# Minibinder design against a DUF4262 domain-containing protein

The target is a DUF4262 domain-containing protein from Micromonosporaceae, or possibly one domain of it.

Target sequence: MRGRNWQPTERTGGPIDEVFDNLRQNIPHLLIERLDVTHPSDDDNVYFLGVSPRPDLVQIDTAPHGQPPFIIEADQRIVTDDPLHAATTTRAWLDQLTA

Starting binder sequence: SISKEFLRAFASLRNSNLAEVSDNRLERRAERFPPEVQEEVKEAFLEMKELVKEGKIEEAIKVLEEKFGEVVKGMSEDTQREYEALLDKLKSLQ

Modelled complex:
Amino acid sequence: MRGRNWQPTERTGGPIDEVFDNLRQNIPHLLIERLDVTHPSDDDNVYFLGVSPRPDLVQIDTAPHGQPPFIIEADQRIVTDDPLHAATTTRAWLDQLTA
Amino acid sequence: SISKEFLRAFASLRNSNLAEVSDNRLERRAERFPPEVQEEVKEAFLEMKELVKEGKIEEAIKVLEEKFGEVVKGMSEDTQREYEALLDKLKSLQ
Repeated sequence: MRGRNWQPTERTGGPIDEVFDNLRQNIPHLLIERLDVTHPSDDDNVYFLGVSPRPDLVQIDTAPHGQPPFIIEADQRIVTDDPLHAATTTRAWLDQLTA
Repeated sequence: SISKEFLRAFASLRNSNLAEVSDNRLERRAERFPPEVQEEVKEAFLEMKELVKEGKIEEAIKVLEEKFGEVVKGMSEDTQREYEALLDKLKSLQ
């Protein structure tokens, strides 16, 4: 299975939606893909974020329904419950990786 | 669980440009595994990366198959499919 594009209109119902809204507003050409699973026991709360044409620069894991804790991972890893902290860290890392 | 970490790791490797992914990224990935296997997993990921960078794709496939091919058979169907997708990606580089 491959990741699928996570569209701007798609919602988990949880705070990660605010993280993605913030990132989309501030990063032109942001790519978000969600891990695509077919079995309900498999964990699909994994997102791969990049900036075109580079599709996987930062990974974000959440709890079910887009809930914290958020694990933000690239060359470094942080764990945070705070959507603002997740958004600012992710943006900073995407900026660094695309500079 | 360890099955979830394999699923996430295979998905990450499939989504990345393995020749360009940093050693730090791969090390962060390996740290998600239980301590007793972390070093072995890290070494496998780094070896696969270096072989791909050198154009030694058949050897990278061997590392993937030798290290993970049997253990993945006991894991979820989605983990097995991500393993196969990663294997297919490597084959496409030949």

All structures and binding effects described here are computed, and however plausible, none has been measured.

## A11E/R28S

In the starting binder, A11 on helix 1 rests against target F48. Binder R28 on helix 2 lies along target E73, D75 and Q76 and hydrogen bonds to the D75 backbone, while its own backbone bonds to target R77.

The variant is expected to reduce affinity sharply, and the starting design remains the parent sequence. No reliable complex emerges. Placing a charge against an aromatic ring and removing a long packing side chain could each be costly.

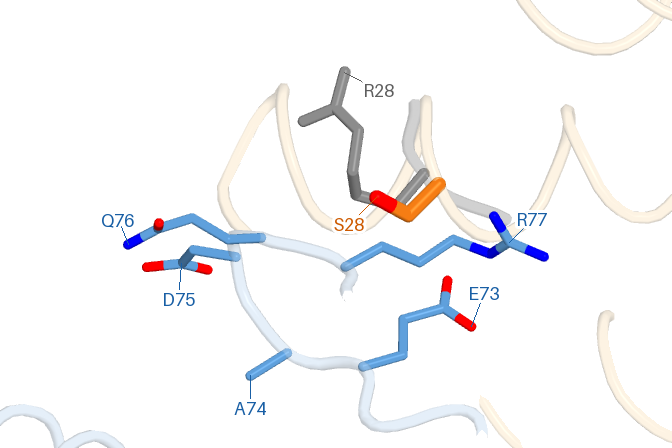
R28S is shown near target E73, D75, Q76 and R77, with the old side chain in gray, the new one in orange and target residues in blue. In every panel, a dashed line is a polar contact in that particular model; only those that persist from model to model count as bonds in the text.

## R25T/R32Q

Both changes fall on binder helix 2, where R25 forms a salt bridge with target D56 and touches A74, and R32 bridges target D61 and E73.

The pair is predicted to be strongly deleterious and is dropped. The binder's placement becomes uncertain. Removing positive charge opposite an acidic surface is a likely cause, though the share of each change is unknown.

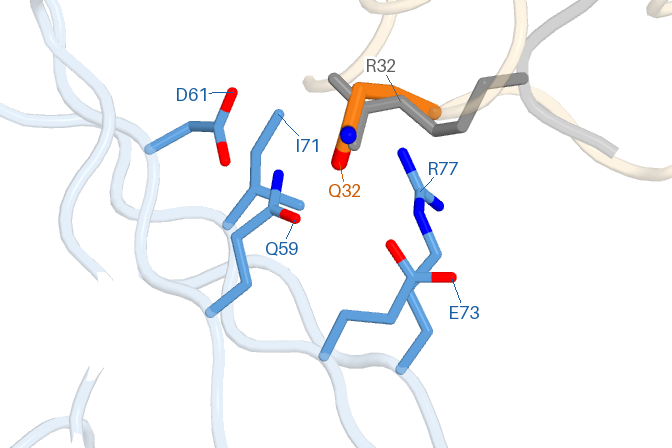
R32Q is shown with target Q59, D61, I71, E73 and R77.

## N15R

Binder N15, on helix 1, lies against target D56.

Arginine here is predicted to boost binding, and the variant becomes the parent sequence. R15 keeps the contact with target D56 and adds a salt bridge to E33, packing against F48 and a hydrogen bond to the R2 backbone. Its length probably lets it lie across the aromatic ring and still deliver a charge to a carboxylate that asparagine cannot reach.

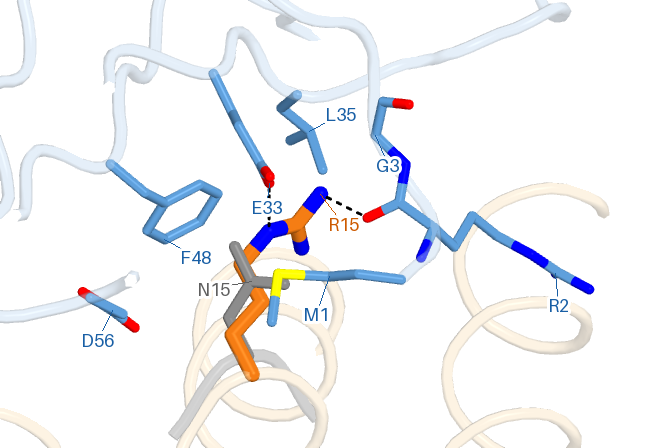
N15R is shown with target R2, E33, F48, D56 and their neighbors.

## E31I

Binder E31, on helix 2, forms a salt bridge with target R77.

Isoleucine scores far below the parent sequence and is not kept. The binder no longer has a well-defined position on the target. A hydrocarbon side chain cannot pair with R77, which suggests that this salt bridge helps anchor helix 2.

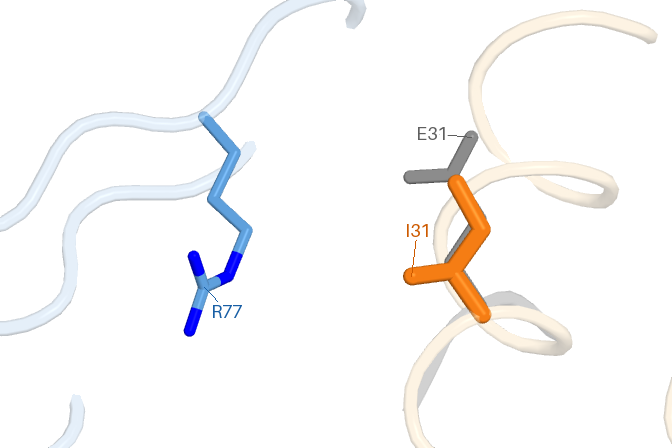
E31I is shown beside target R77.

## S12Y/A85E

Binder S12, on helix 1, only grazes target F48, D56 and Q59. Binder A85, on helix 5, is in similarly faint contact with target R2.

Together the changes are expected to diminish binding greatly, so neither is retained. No dependable bound structure is obtained. Tyrosine may be too bulky for the space around position 12, but the added negative charge at 85 could also contribute.

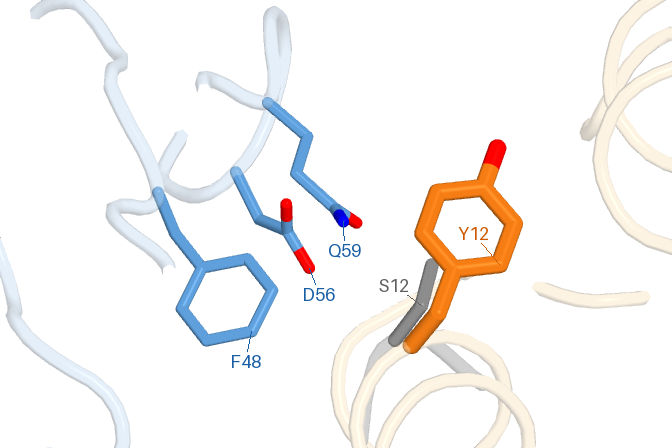
S12Y is shown with target F48, D56 and Q59.

## E31R

This change reverses the charge of binder E31, the partner of target R77.

The predicted effect is strongly deleterious, and E31 stays. R31 finds no stable target contact. Nearby, binder R28 now packs against target R77 but loses its backbone hydrogen bond to that residue and its packing with E73. Binder E82 picks up a contact with target R2. As with isoleucine, the missing salt bridge is the likely problem, here perhaps compounded by repulsion.

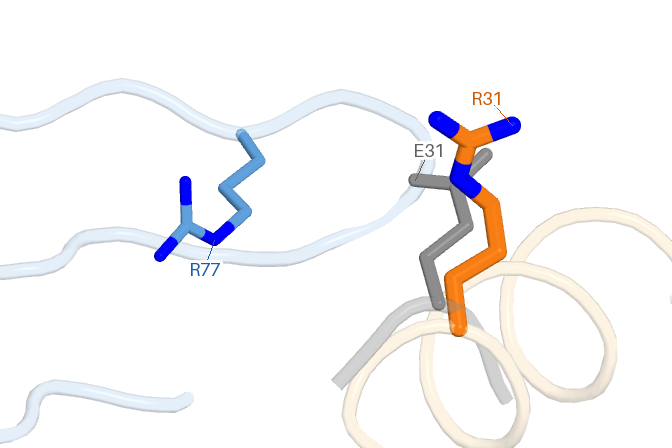
E31R is shown beside target R77.

## R8K/A85F

Binder R8, on helix 1, forms salt bridges with target D43 and D61 and packs against V46. Binder A85 sits at the fringe of target R2.

The combination is expected to enhance affinity and becomes the parent sequence, with N15R already in place. K8 retains target V46 and D61 but lets go of D43, while F85 packs against target M1. Binder R81 loses its hydrogen bond to target T38. The new nonpolar contact may outweigh these losses, but the two changes arrive together and neither can be credited alone.

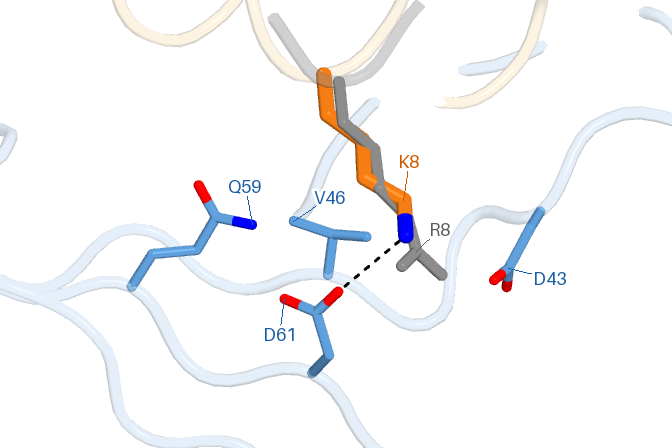
R8K is shown with target D43, V46, Q59 and D61.

## S12I/V37K

In the current parent sequence, binder S12 hydrogen bonds to target D56. The binder's V37 lies in a loop and has no lasting target contact.

This variant scores far below the parent sequence and is set aside. I12 packs against target F48 and Q59 in place of the hydrogen bond, and K37 remains out of contact. Binder R29 gains a salt bridge to target E73 and binder R32 touches target I71, but binder F85 leaves target M1. Position 12 may need a small polar residue, although the loop change could also disturb the binder's fold.

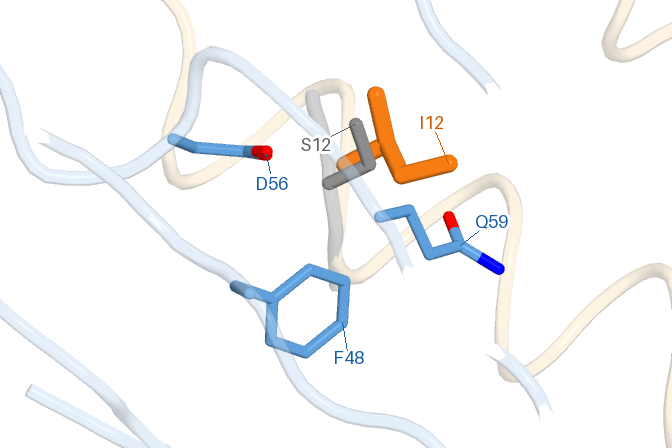
S12I is shown with target F48, D56 and Q59.

## R32K

Binder R32 bridges target D61 and E73, close to the like charge of target R77.

Lysine is predicted to diminish binding, so arginine is kept. K32 makes the same salt bridges, and the only contact lost is the distant one between binder F85 and target M1. The contacts do not clearly explain the result, though arginine's broad guanidinium group may span the carboxylates better than a single amine.

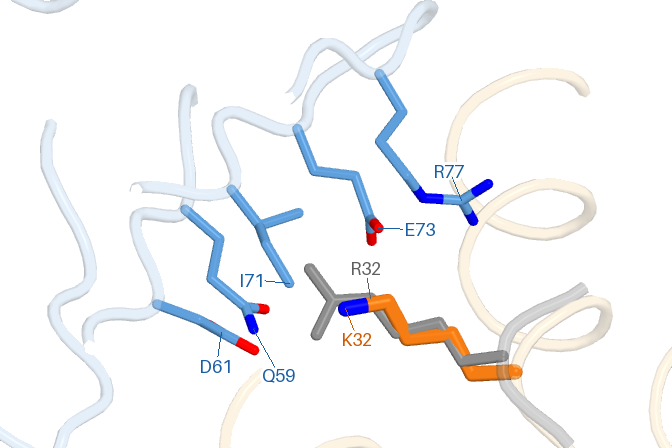
R32K is shown with target Q59, D61, I71, E73 and R77.

## R14A/E82Q

Binder R14, on helix 1, hydrogen bonds to the backbone of target M1. Binder E82, on helix 5, just brushes target L35 and D36.

The pair is predicted to be neutral, and the parent sequence stands. A14 has no persistent target contact, and Q82 only skims target M1, R2 and L35. A hydrogen bond to a possibly mobile chain end may be worth little, unless the two changes offset each other.

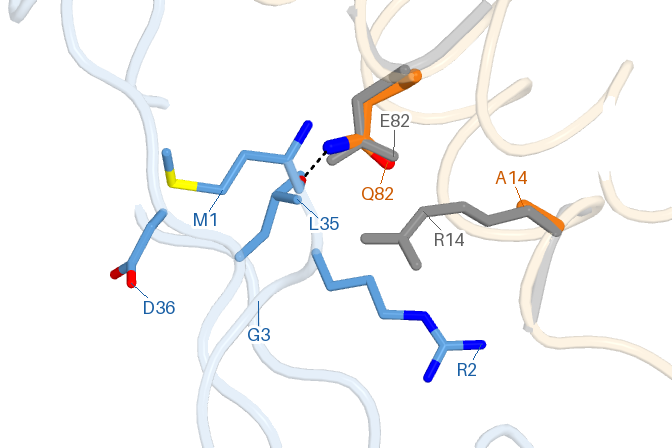
E82Q and R14A are shown with target M1, R2, G3, L35 and D36.

## E82Q

Here binder E82, at the edge of target L35 and D36, is changed alone.

The variant scores level with the parent sequence and is not adopted. Q82 stays marginally in touch with target D36, and binder R14 gains a hydrogen bond to the target R2 backbone. Since E82Q has little effect by itself, it is unlikely to have masked a substantial cost of R14A.

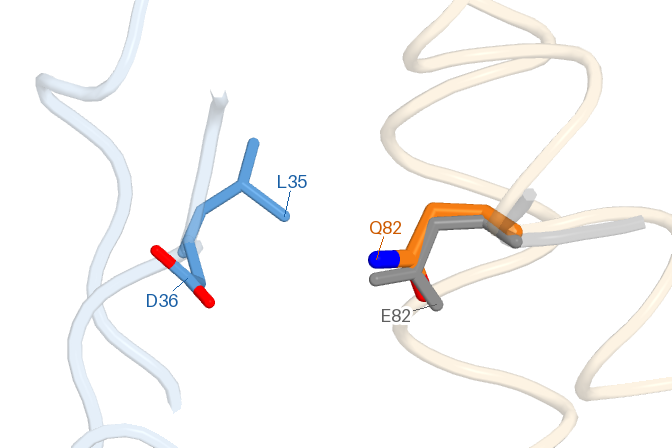
E82Q is shown with target L35 and D36.

## K8R/D78P

Binder K8 contacts target V46 and D61. Binder D78, on helix 5, packs against target V37, T38 and D42, and hydrogen bonds to the T38 side chain and the backbone of T38 and H39.

A large reduction in affinity is expected, and both changes are discarded. R8 recovers the salt bridge to target D43, while P78 merely rests against target H39. Binder R29 and R81 regain their bonds to target E73 and T38, respectively. Earlier parent sequences tolerate R8, so suspicion falls on proline, whose side chain cannot hydrogen bond, but its effect is not isolated.

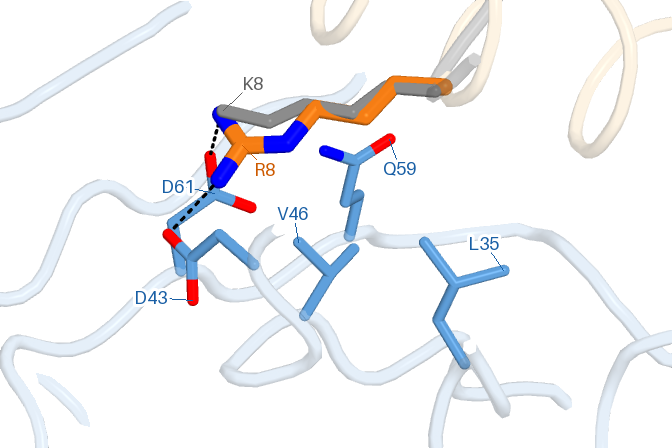
K8R is shown with target L35, D43, V46, Q59 and D61.

## L87I

Binder L87 lies on helix 5 and makes no sustained contact with the target.

The change is predicted to be deleterious and is not carried forward. I87 also stays off the target. Binder D78 loses its packing against target D42, while binder K8 and R29 gain salt bridges to target D43 and E73, respectively. These shifts offer no clear explanation. A beta-branched residue may fit the helix or the binder's core less well.

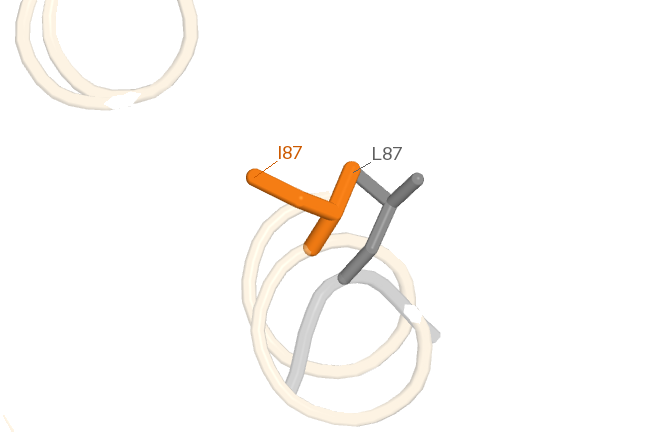
L87I is shown with no target residue near enough to be drawn.

## K8R/R28E

Binder K8 again starts against target V46 and D61, and binder R28 lies along target E73, D75, Q76 and R77.

The variant is predicted to diminish binding severely, leaving the parent sequence unchanged. R8 adds target D43. E28 forms a salt bridge with target R77 and keeps E73 and Q76, but loses D75. Binder R14 gains a bond to the target R2 backbone, and binder R29 one to target E73. Pairing with R77 may not repay putting a carboxylate among acidic residues, though the reversion at position 8 may share the cost.

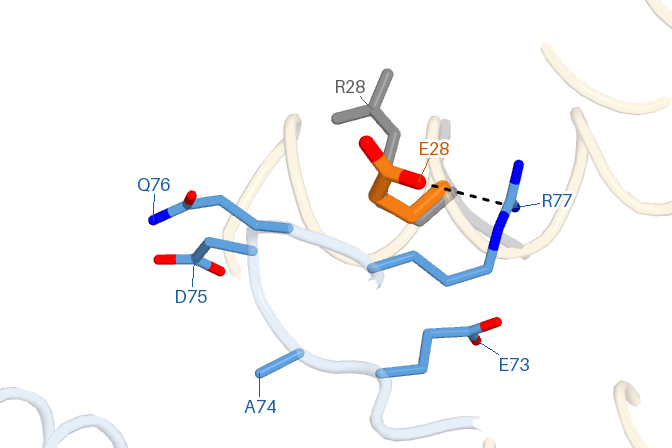
R28E is shown with target E73, A74, D75, Q76 and R77.

## R15V/R28N

In this parent sequence, binder R15 pairs with target E33 and packs against F48. Binder R28 covers the target stretch from E73 to R77.

The result scores far below the parent sequence, and both arginines stay. V15 touches target F48 and D56 but loses E33. N28 hydrogen bonds to the backbone of target A74 and D75 but no longer packs against D75 or Q76. Binder S12 loses its bond to target D56, while binder K8, S16 and R29 gain contacts. Shorter, neutral side chains probably cannot replace the reach and charge of arginine, though either position could dominate.

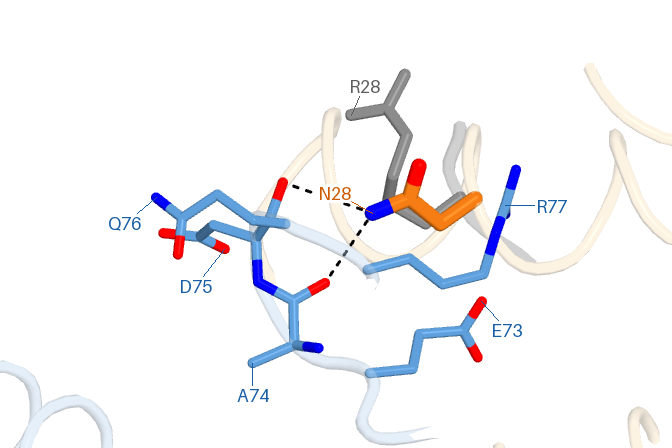
R28N is shown with target E73, A74, D75, Q76 and R77.

## D88E

Binder D88, on helix 5, has no regular partner on the target.

Glutamate is predicted to be neutral, so D88 remains. E88 likewise makes no steady contact. Binder F85 shifts from target M1 to R2, and binder R14 and R15 bond to the target R2 backbone. Contacts at the target's N-terminus appear able to rearrange at little cost.

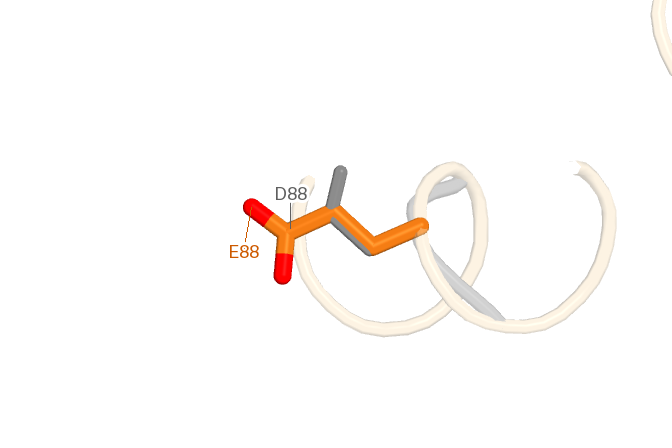
D88E is shown with no target residue close enough to appear.

## D78K

Binder D78 hydrogen bonds to the target loop at T38 and H39, despite lying near the like charge of target D42.

Lysine is expected to reduce affinity and is not kept. K78 gives up those contacts for a hydrogen bond to the backbone of target D36. Aspartate can accept hydrogen bonds from backbone amides, which lysine cannot, and this local fit seems to matter more than relieving repulsion with D42.

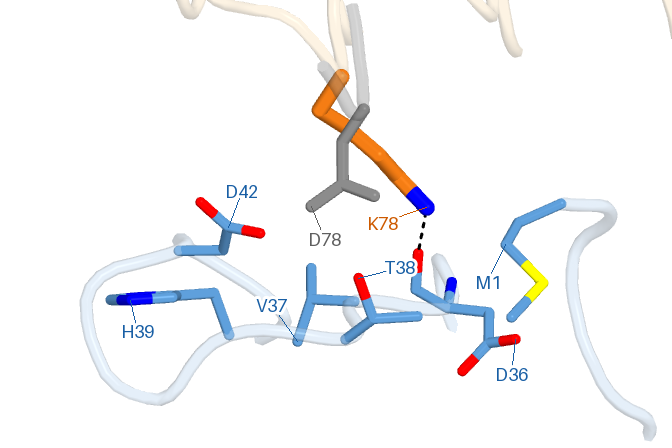
D78K is shown with target D36, V37, T38, H39, D42 and M1.

## E31Q

This change preserves the approximate shape of binder E31 but removes the charge that pairs with target R77.

Glutamine, too, is predicted to be strongly deleterious, and glutamate is retained. Q31 makes only glancing contact with target R77, and binder R28 loses its backbone bond to that residue. Binder K8 gains target D43, and binder E77 gains target H39. With nonpolar, positive and neutral polar replacements all scoring far lower, the negative charge itself appears to be what matters.

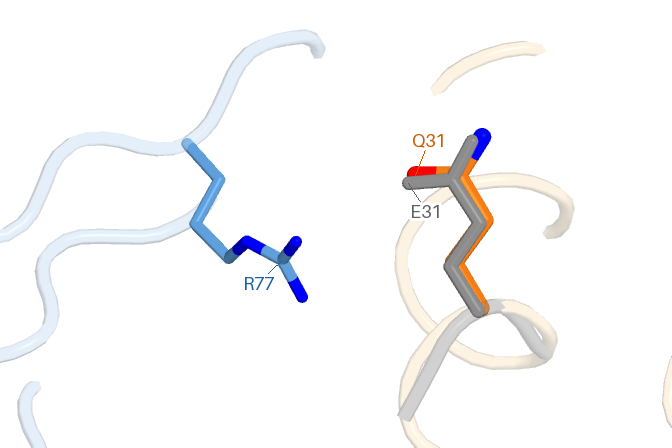
E31Q is shown beside target R77.

## R29V/D78N

Binder R29, on helix 2, hydrogen bonds to target Q59, and binder D78 holds the target loop around T38 and H39.

The variant is expected to diminish binding greatly and is dropped. V29 loses steady contact with the target, and N78 keeps only its packing against target V37. Binder A11 also separates from target F48, and binder S12 and R25 from target D56. The interface seems to loosen broadly, but the effect cannot be assigned to one change.

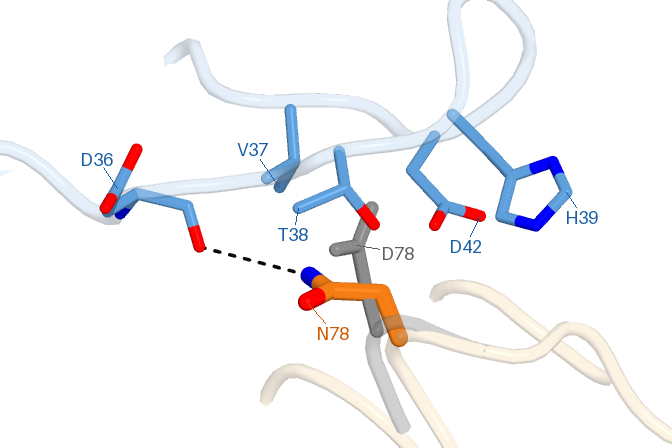
D78N is shown with target D36, V37, T38, H39 and D42.

## The resulting design

The best design overall carries R8K/N15R/A85F. It scores far above the starting binder, and its interface is modelled with confidence.

Final binder sequence: SISKEFLKAFASLRRSNLAEVSDNRLERRAERFPPEVQEEVKEAFLEMKELVKEGKIEEAIKVLEEKFGEVVKGMSEDTQREYEFLLDKLKSLQ

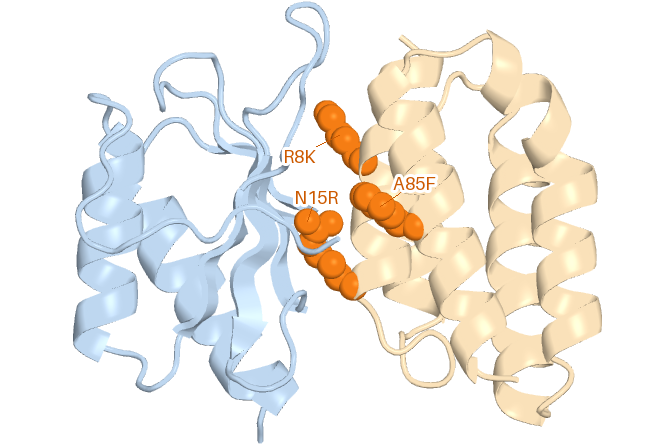
The whole final complex is shown with the target in pale blue, the binder in pale orange and the side chains that differ from the start as orange spheres.

## What the predictions favor

The predictions favor a largely basic binder face against the target's acidic surface, with precisely placed carboxylates. Single changes give the clearest evidence. Binder position 31 needs a negative charge for target R77, and position 78 suits an aspartate that accepts hydrogen bonds from the target's T38 and H39 loop. Arginine is preferred at binder position 15, reaching past target F48 to E33, and at position 32, between target D61 and E73.

Evidence from paired changes is less direct. It supports keeping binder R25 at target D56, R28 along target E73 to R77, and R29 at target Q59, with small residues at binder positions 11 and 12 near target F48. Binder K8 at target D61 and F85 at target M1 are favored as a pair. Binder positions 14, 82 and 88 tolerate the replacements tried.

The predictions argue against neutralizing binder E31, shortening the arginines on helix 2, or reversing a charge merely because a like charge is nearby. Conservative changes also deserve caution: R32K keeps its salt bridges and L87I lies off the interface, yet both are expected to reduce affinity.